Designing a minibinder against a DUF1844 domain-containing protein

The target is a DUF1844 domain-containing protein from a Desulfobacteraceae bacterium.

Target sequence: MKKDTDGRENGAAKETARPPLPEVNFSSFIFSLSSTALFHLGEIADPQTGEKKQDLPLAKHSIDTLGMLREKTKGNLSREEEKFLESILTELRLRYVKLTK

Starting binder: NPSSEASRVILDMGLPIMAEIVEYYEERLGELSPRKRRLVEEFAEYLEEAQRRAEEPVEDEEEFKLEVAQKYFEFIFNLLQ

Predicted complex (target, then binder):
């Protein structure tokens, strides 16, 4: 039972509040950034429109960001983190090359 | 094939990450609107099935990985609105 509708919109006010966010970790962050790259490559659809759109300059920007992170974190990642980032970059770069050749 | 190998690594490491995120929200359903609770429950069901599929060889590792990435991207996008 919802406590007190401070008027008619108790549920509506709650609906607009942002959910609690989990703690940030490196693997979750690079996974999210890889999803952004896939979106701009046109490999996954816009959740709102259902459409796939390709924006290769933005895809390259996201991929280069991951590459920069690999350089900046060199020697400071766990074995698992390093393998994950390497696999992400391998996939994204292969997809990018196919779309530009 | 490097692309299929990369896809399998991403899946094997990504699915546990997604499971931890789902568990985080399942422990906090009271902090979510009814609509967002449904988003969590729906994605949790999908993720359970995806984890079972990942226990066996799949025909197209690249396509399976994209499917999972699409579902996760949708989940996060809609949850954070």
């Amino acid at each position: 039972m919802k406590k007190d509708t401070d008027g008619r919109e108790n549920g509506a006010a709650k609906e607009t509040a942002r959910p609690p966010l989990p703690e940030v970790n490196f693997s979750s962050f690079i996974f999210s950034l890889s999803s952004t790259a896939l979106f701009h490559l046109g490999e996954i659809a816009d959740p709102q429109t259902g459409e796939k759109k390709q924006d290769l300059p933005l895809a390259k920007h996201s991929i280069d960001t991951l590459g920069m992170l690999r350089e900046k974190t060199k020697g400071n990642l766990s074995r698992e983190e390093e393998k994950f980032l390497e696999s992400i970059l391998t996939e994204l770069r292969l997809r990018y090359v196919k779309l530009t050749k | 094939n490097p692309s299929s190998e990369a896809s399998r690594v991403i899946l094997d490491m990504g699915l546990p990450i997604m499971a931890e995120i789902v568990e985080y929200y399942e422990e906090r359903l009271g902090e979510l609107s009814p609509r967002k609770r449904r988003l969590v429950e729906e994605f949790a069901e999908y993720l359970e099935e995806a984890q079972r599929r990942a226990e066996e060889p799949v025909e197209d590792e690249e396509e399976f990985k994209l499917e999972v990435a699409q579902k996760y991207f949708e989940f996060i996008f809609n949850l954070l609105q």

Every structure and outcome here is computed rather than measured.

The first round puts tryptophan in place of the binder's Tyr24, alanine for Leu32, isoleucine for Leu66 and valine for Leu79. The model expects binding to fall sharply. Ile66 still meets the target's Leu38 and Arg95, but the other three lose touch with target loop Pro19–Pro22, including Tyr24's backbone hydrogen bond. Releasing that loop is the likely cost.

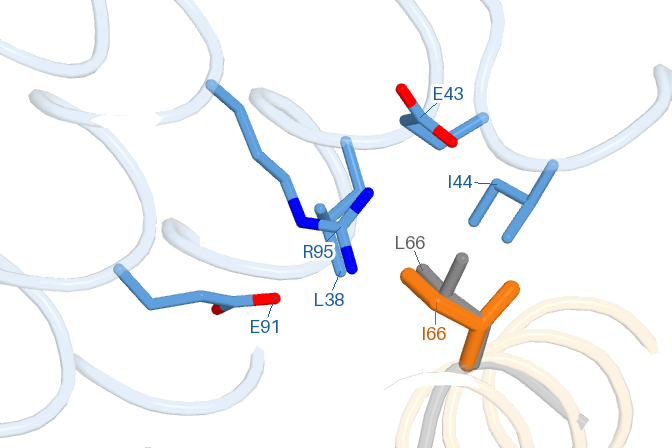
Isoleucine replacing Leu66 near target Leu38 and Arg95, with the old side chain gray, the new orange and target residues blue. Each close-up shows one of several predicted models, with close polar atoms joined by dashes; the description keeps to bonds found in a majority of the models.

Next come glycine in place of Pro2 and methionine for Gln70. Predicted affinity ends up far lower, with no reliable placement of the binder. Pro2 only grazes the target, whereas Gln70, on the third helix, rests on target Ile44 and Ala45 and hydrogen-bonds to the latter's backbone. Methionine cannot readily replace that bond.

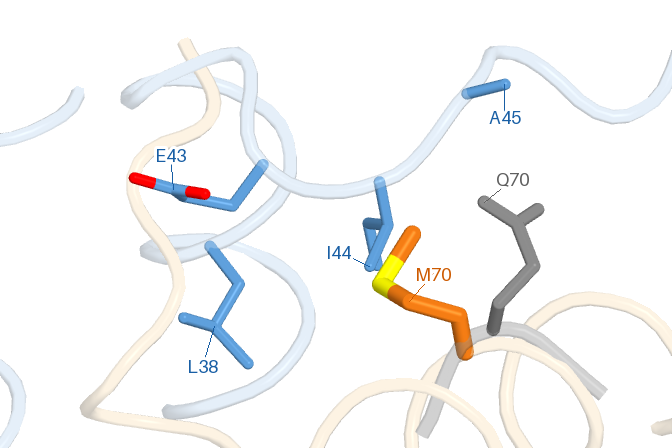
Methionine replacing Gln70, overlaid on the earlier pose, beside target Ile44 and Ala45.

With isoleucine in place of Val9 and lysine for Phe73, modelled recognition is much poorer, and again no convincing complex forms. Val9 normally sits against target Lys83 and Ser87, and Phe73 among target Ser35, Phe39, Ile44 and Pro47. A charge in that largely nonpolar site is the stronger suspect.

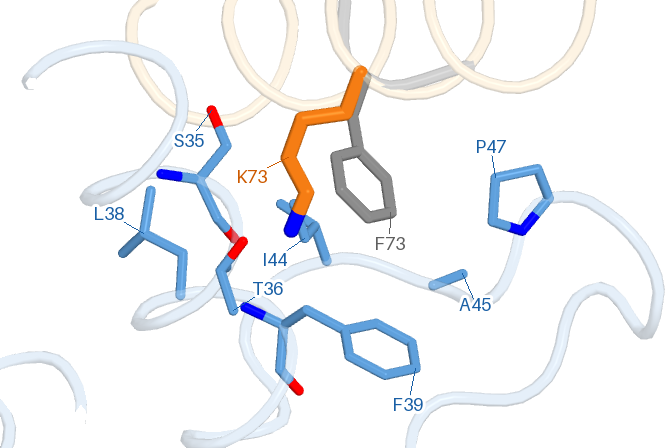
Lysine replacing Phe73, overlaid on the earlier pose, among target Ser35, Phe39, Ile44 and Pro47.

Aspartates in place of Gly14 and Glu31, histidine for Phe77 and valine for Leu79 face the current lead, still the starting design. The predicted advantage goes to the lead by far. Asp14 brings a charge against the target's Phe31 ring, shorter Asp31 leaves target Pro20, Val79 leaves target Pro19, and His77 keeps target Pro47 but loses Gln48.

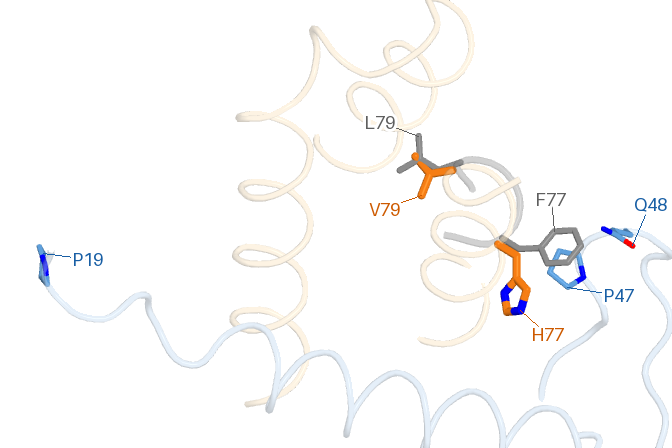
Histidine replacing Phe77 and valine replacing Leu79, with target Pro19, Pro47 and Gln48.

For glutamate in place of Met13, arginine for Glu41, asparagine for Tyr72 and leucine for Phe73, the model expects a steep drop in binding. Arg41 makes no lasting contact, Leu73 keeps its neighbors, and Asn72 gains a hydrogen bond to target Ser35. However, two aromatic rings are gone and Glu13 lays a charge on target Phe84, plausibly weakening the hydrophobic interface.

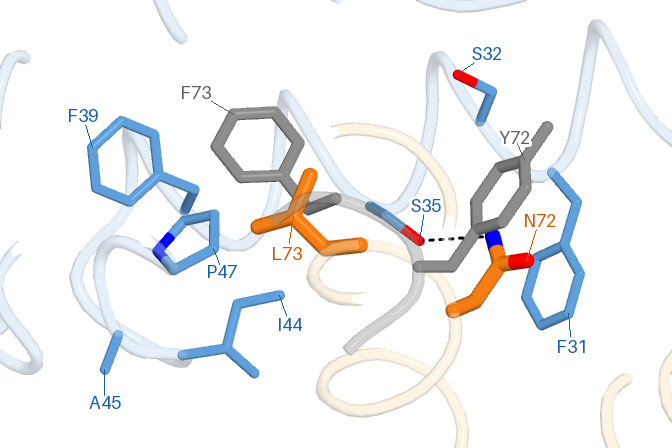
Leucine replacing Phe73 and asparagine replacing Tyr72, near target Phe31, Ser35 and Phe39.

Proline in place of Ile10, with tyrosine for Phe77, appears to leave predicted affinity far lower. Ile10 nestles among target Phe84, Ser87, Ile88 and Glu91; proline merely brushes Ser87 and probably distorts the first helix. The binder shifts, and its Ala6 and Val9 lose contacts, although Tyr77 adds a hydrogen bond to target Gln48.

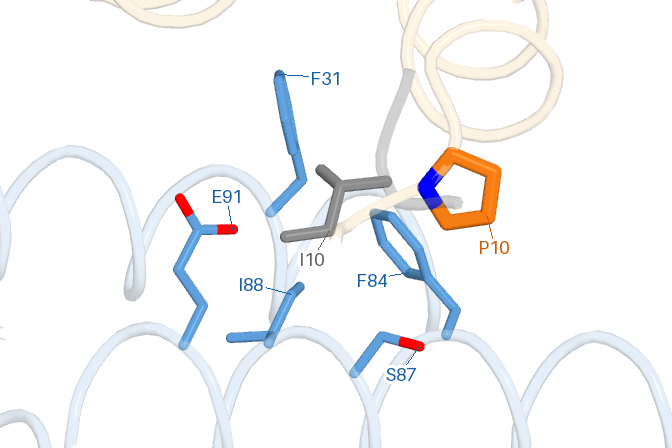
Proline replacing Ile10 beside target Phe84, Ser87, Ile88 and Glu91.

In the variant with glutamine in place of Leu66 and methionine for Phe73, computed recognition is much poorer. Gln66 trades contact with target Leu38 for a hydrogen bond to the target's Glu43 backbone, while Met73 no longer reaches target Phe39 or Pro47. The polar gain seems a poor exchange for nonpolar packing.

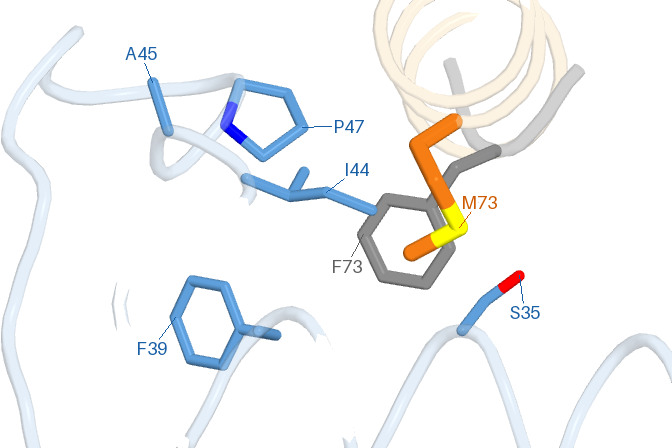
Methionine replacing Phe73 among target Ser35, Phe39, Ile44 and Pro47.

Set against the current lead, phenylalanine in place of Tyr24 with tryptophan for Tyr72 has the predicted advantage, and both are carried forward. Phe24 still covers target Pro20, Leu21 and Pro22, so the lost hydroxyl and its hydrogen bond appear dispensable. Trp72 keeps an aromatic ring against target Phe31 and adds a hydrogen bond to target Ser32.

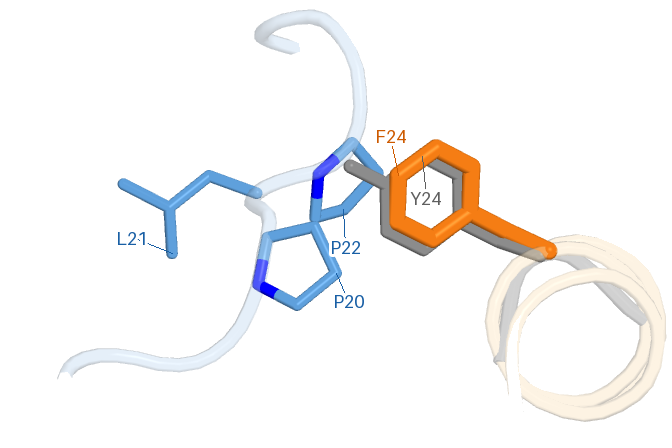
Phenylalanine replacing Tyr24 beside target Pro20, Leu21 and Pro22.

For leucine in place of Ile10, methionine for Phe24, alanine for Arg28 and valine for Leu32, binding is expected to fall heavily. The model cannot settle on a complex. The last three original residues all lean on the target's proline-rich loop, and Ile10 sits by target Phe84 and Ile88, so two regions are disturbed at once.

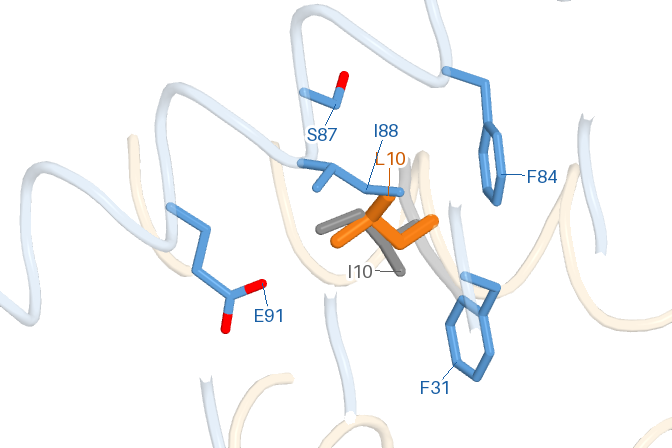
Leucine replacing Ile10 near target Phe31, Phe84 and Ile88.

Leucine in place of Val9, histidine for Tyr25, tryptophan for Phe73 and phenylalanine for Leu80 leave modelled affinity far lower. Trp73 retains its neighbors, but Leu9 slips off target Lys83 and Phe80 has no lasting contact. His25 gives up Tyr25's packing on target Pro20 and Pro22 and its hydrogen bond to the Pro20 backbone, again loosening the loop.

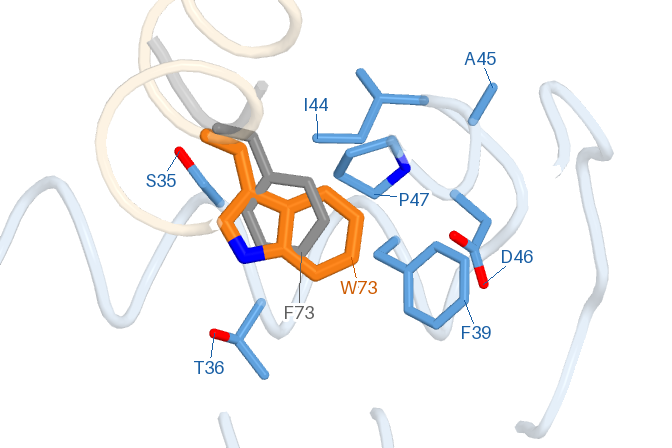
Tryptophan replacing Phe73 among target Ser35, Phe39, Ile44 and Pro47.

With phenylalanine in place of Tyr25, alanine for Glu62, glutamate for Lys65 and methionine for Gln81, predicted recognition is poorer. Positions 62 and 81 stay marginal. Phe25 keeps target Pro22 but loses Pro20 and the hydrogen bond, so this hydroxyl may matter. Glu65 turns a salt bridge with target Glu91 into a meeting of like charges.

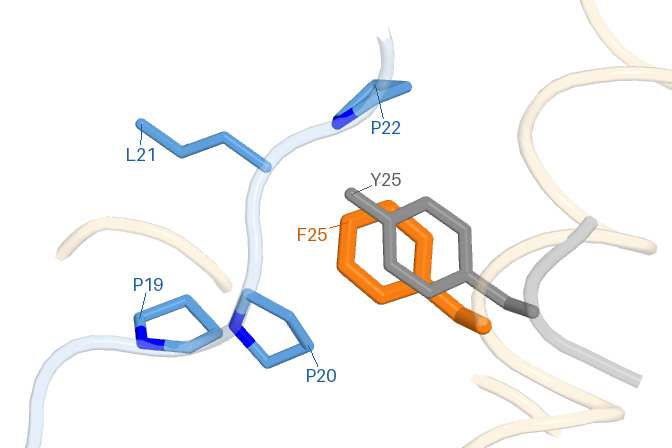
Phenylalanine replacing Tyr25 beside target Pro20 and Pro22.

Lysine in place of Leu32 and methionine for Gln70, compared with the current lead, give the lead a wide predicted advantage. No dependable complex emerges. Leu32 ordinarily touches target Pro19, but both variants carrying Met70 behave this way, pointing to Gln70's backbone bond with target Ala45 without isolating it.

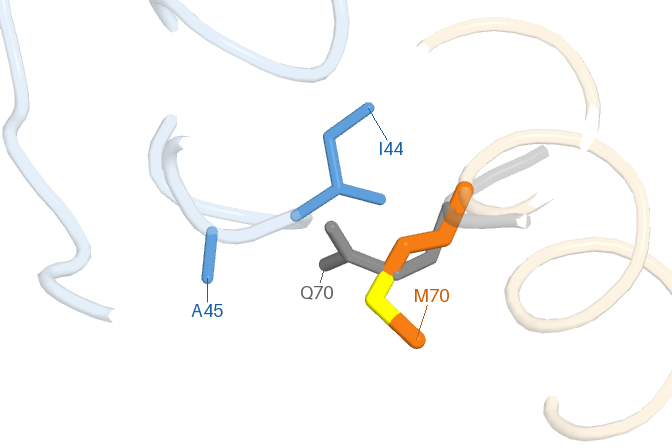
Methionine replacing Gln70 next to target Ile44 and Ala45.

For glutamate in place of Pro2, alanine for Ser3, lysine for Pro16 and tyrosine for Ile21, the model expects binding to rise, and this becomes the current lead. Glu2 and Ala3 make no lasting contact. Lys16 forms a salt bridge with target Glu80, and removing proline may steady the first helix. Tyr21 reaches target Pro22 and Ser28, where isoleucine only skimmed Ser28. Their separate shares are unknown.

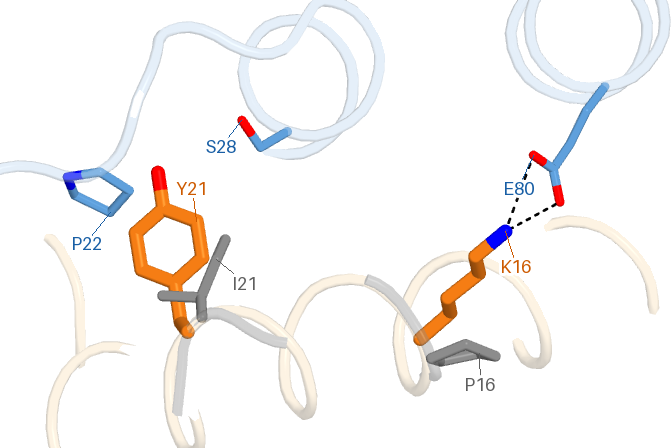
Tyrosine replacing Ile21 and lysine replacing Pro16, with target Pro22, Ser28 and Glu80.

It would seem that leucine in place of Ile17, tyrosine for Arg38, threonine for Gln70 and leucine for Phe73 leave predicted affinity much lower. Tyr38 stays off the interface, and Leu17 loses target Ser28. Thr70 forfeits the bond to target Ala45, and Leu73 misses target Phe39 and Pro47, suggesting both are too short.

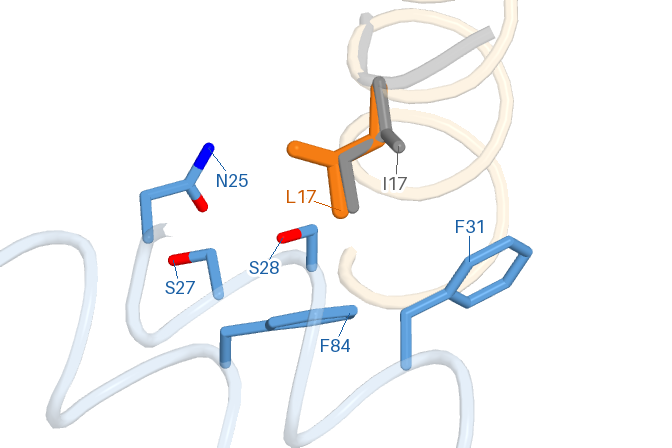
Leucine replacing Ile17 among target Ser27, Ser28, Phe31 and Phe84.

In the variant with asparagine in place of Val9, isoleucine for Gly14, and tryptophans for Arg38 and Glu62, computed recognition is poorer. Trp38 contributes no contact, while Ile14 gains packing on target Phe31 and Phe84, and Trp62 spreads across target Leu38, Glu43, Glu91 and Arg95. Losing Glu62's salt bridge to Arg95 and Val9's close fit may outweigh those gains.

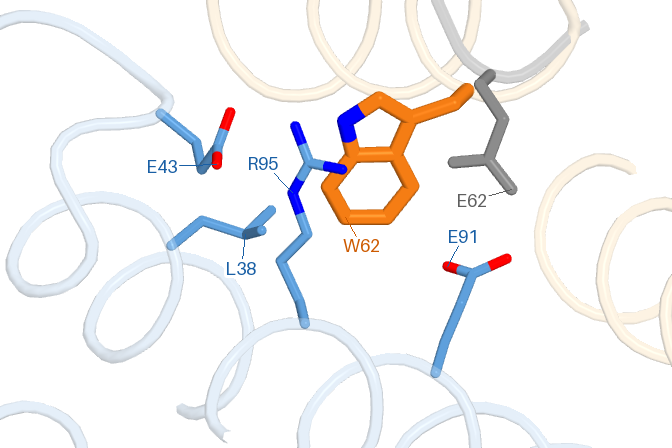
Tryptophan replacing Glu62 near target Leu38, Glu43, Glu91 and Arg95.

Tyrosine in place of Phe77 with isoleucine for Leu79 roughly ties with the current lead in predicted binding, and neither is kept. Tyr77 adds its hydrogen bond to target Gln48, while Ile79 eases away from target Pro19. Tyrosine thus looks tolerable here, making Pro10 the likelier culprit in their earlier pairing.

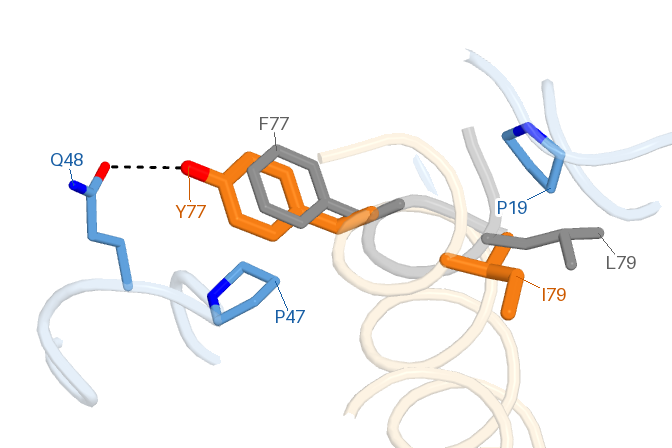
Tyrosine replacing Phe77 and isoleucine replacing Leu79, with target Pro19, Pro47 and Gln48.

For alanine in place of Ser7, methionine for Lys65, and threonines for Ala69 and Glu74, the model expects stronger binding, and all four are kept. Ala7 grazes target Glu91, and Thr74 preserves contact with target Pro47. Thr69 presses on target Phe31, Ser35 and Leu38, which alanine scarcely reached. Met65 stays against Glu91, giving up the salt bridge but removing a positive charge near target Arg95. Better filling and less repulsion could both contribute.

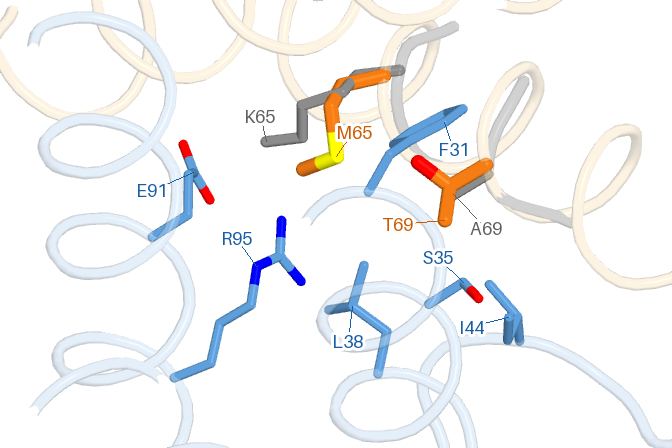
Threonine replacing Ala69 and methionine replacing Lys65, near target Phe31, Ser35, Leu38, Glu91 and Arg95.

Proline in place of Ala3, histidine for Ala6, glutamine for Ile10 and serine for Phe24 leave predicted affinity lower. Pro3 sits clear of the target. His6 and Gln10 hydrogen-bond to target Ser87, and Gln10 also to Glu91, but Ser24 largely vacates the target's proline-rich loop. The new bonds apparently cannot offset a lost ring and a polar group beside target Phe84 and Ile88.

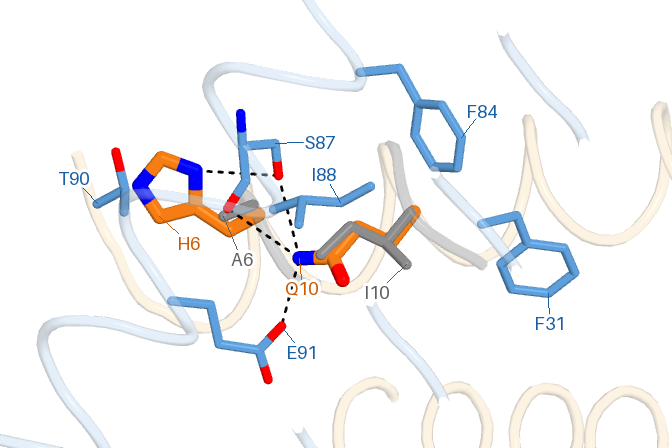
Glutamine replacing Ile10 and histidine replacing Ala6, with target Phe84, Ser87, Ile88 and Glu91.

The best design is therefore the one completed by Ala7, Met65, Thr69 and Thr74, with a confidently modelled interface and far better predicted binding than the start.

Final binder: NEASEAARVILDMGLKIMAEYVEFYEERLGELSPRKRRLVEEFAEYLEEAQRRAEEPVEDEEEFMLEVTQKWFTFIFNLLQ

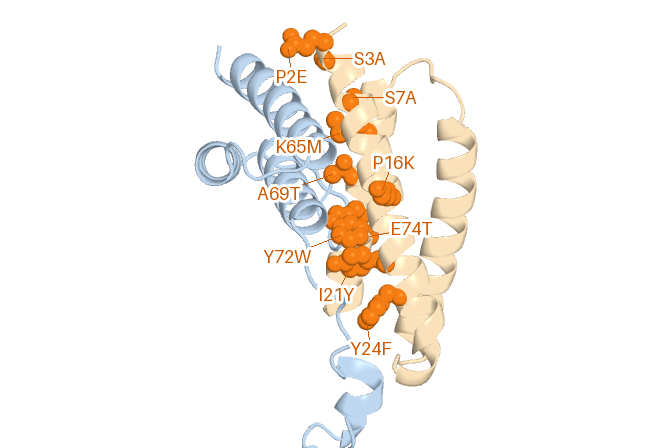
The final complex, with the target pale blue, the binder pale orange and side chains that differ from the start as orange spheres.

Although mutations always came in groups, the predictions consistently favor a well-fitted nonpolar interface. On the binder's first helix, that means Val9, Ile10, Met13 and Ile17 over the target surface around Phe84, and aromatic rings at 21, 24 and 25 against the proline-rich loop, supported by Leu32. On the third helix, they favor Leu66 by target Leu38, a small threonine at 69, tryptophan at 72 against target Phe31, phenylalanine at 73 between target Phe39 and Pro47, and phenylalanine or tyrosine at 77.

The favored polar contacts are specific: Tyr25 and Gln70 to the target backbone, Trp72 to target Ser32, Lys16 to target Glu80, and Glu62 to target Arg95. Neutral methionine appears to suit position 65, near opposite target charges. The predictions discourage charges on the nonpolar patches, proline at 10, replacing Gln70 or Phe73, and giving up packing merely to add hydrogen bonds.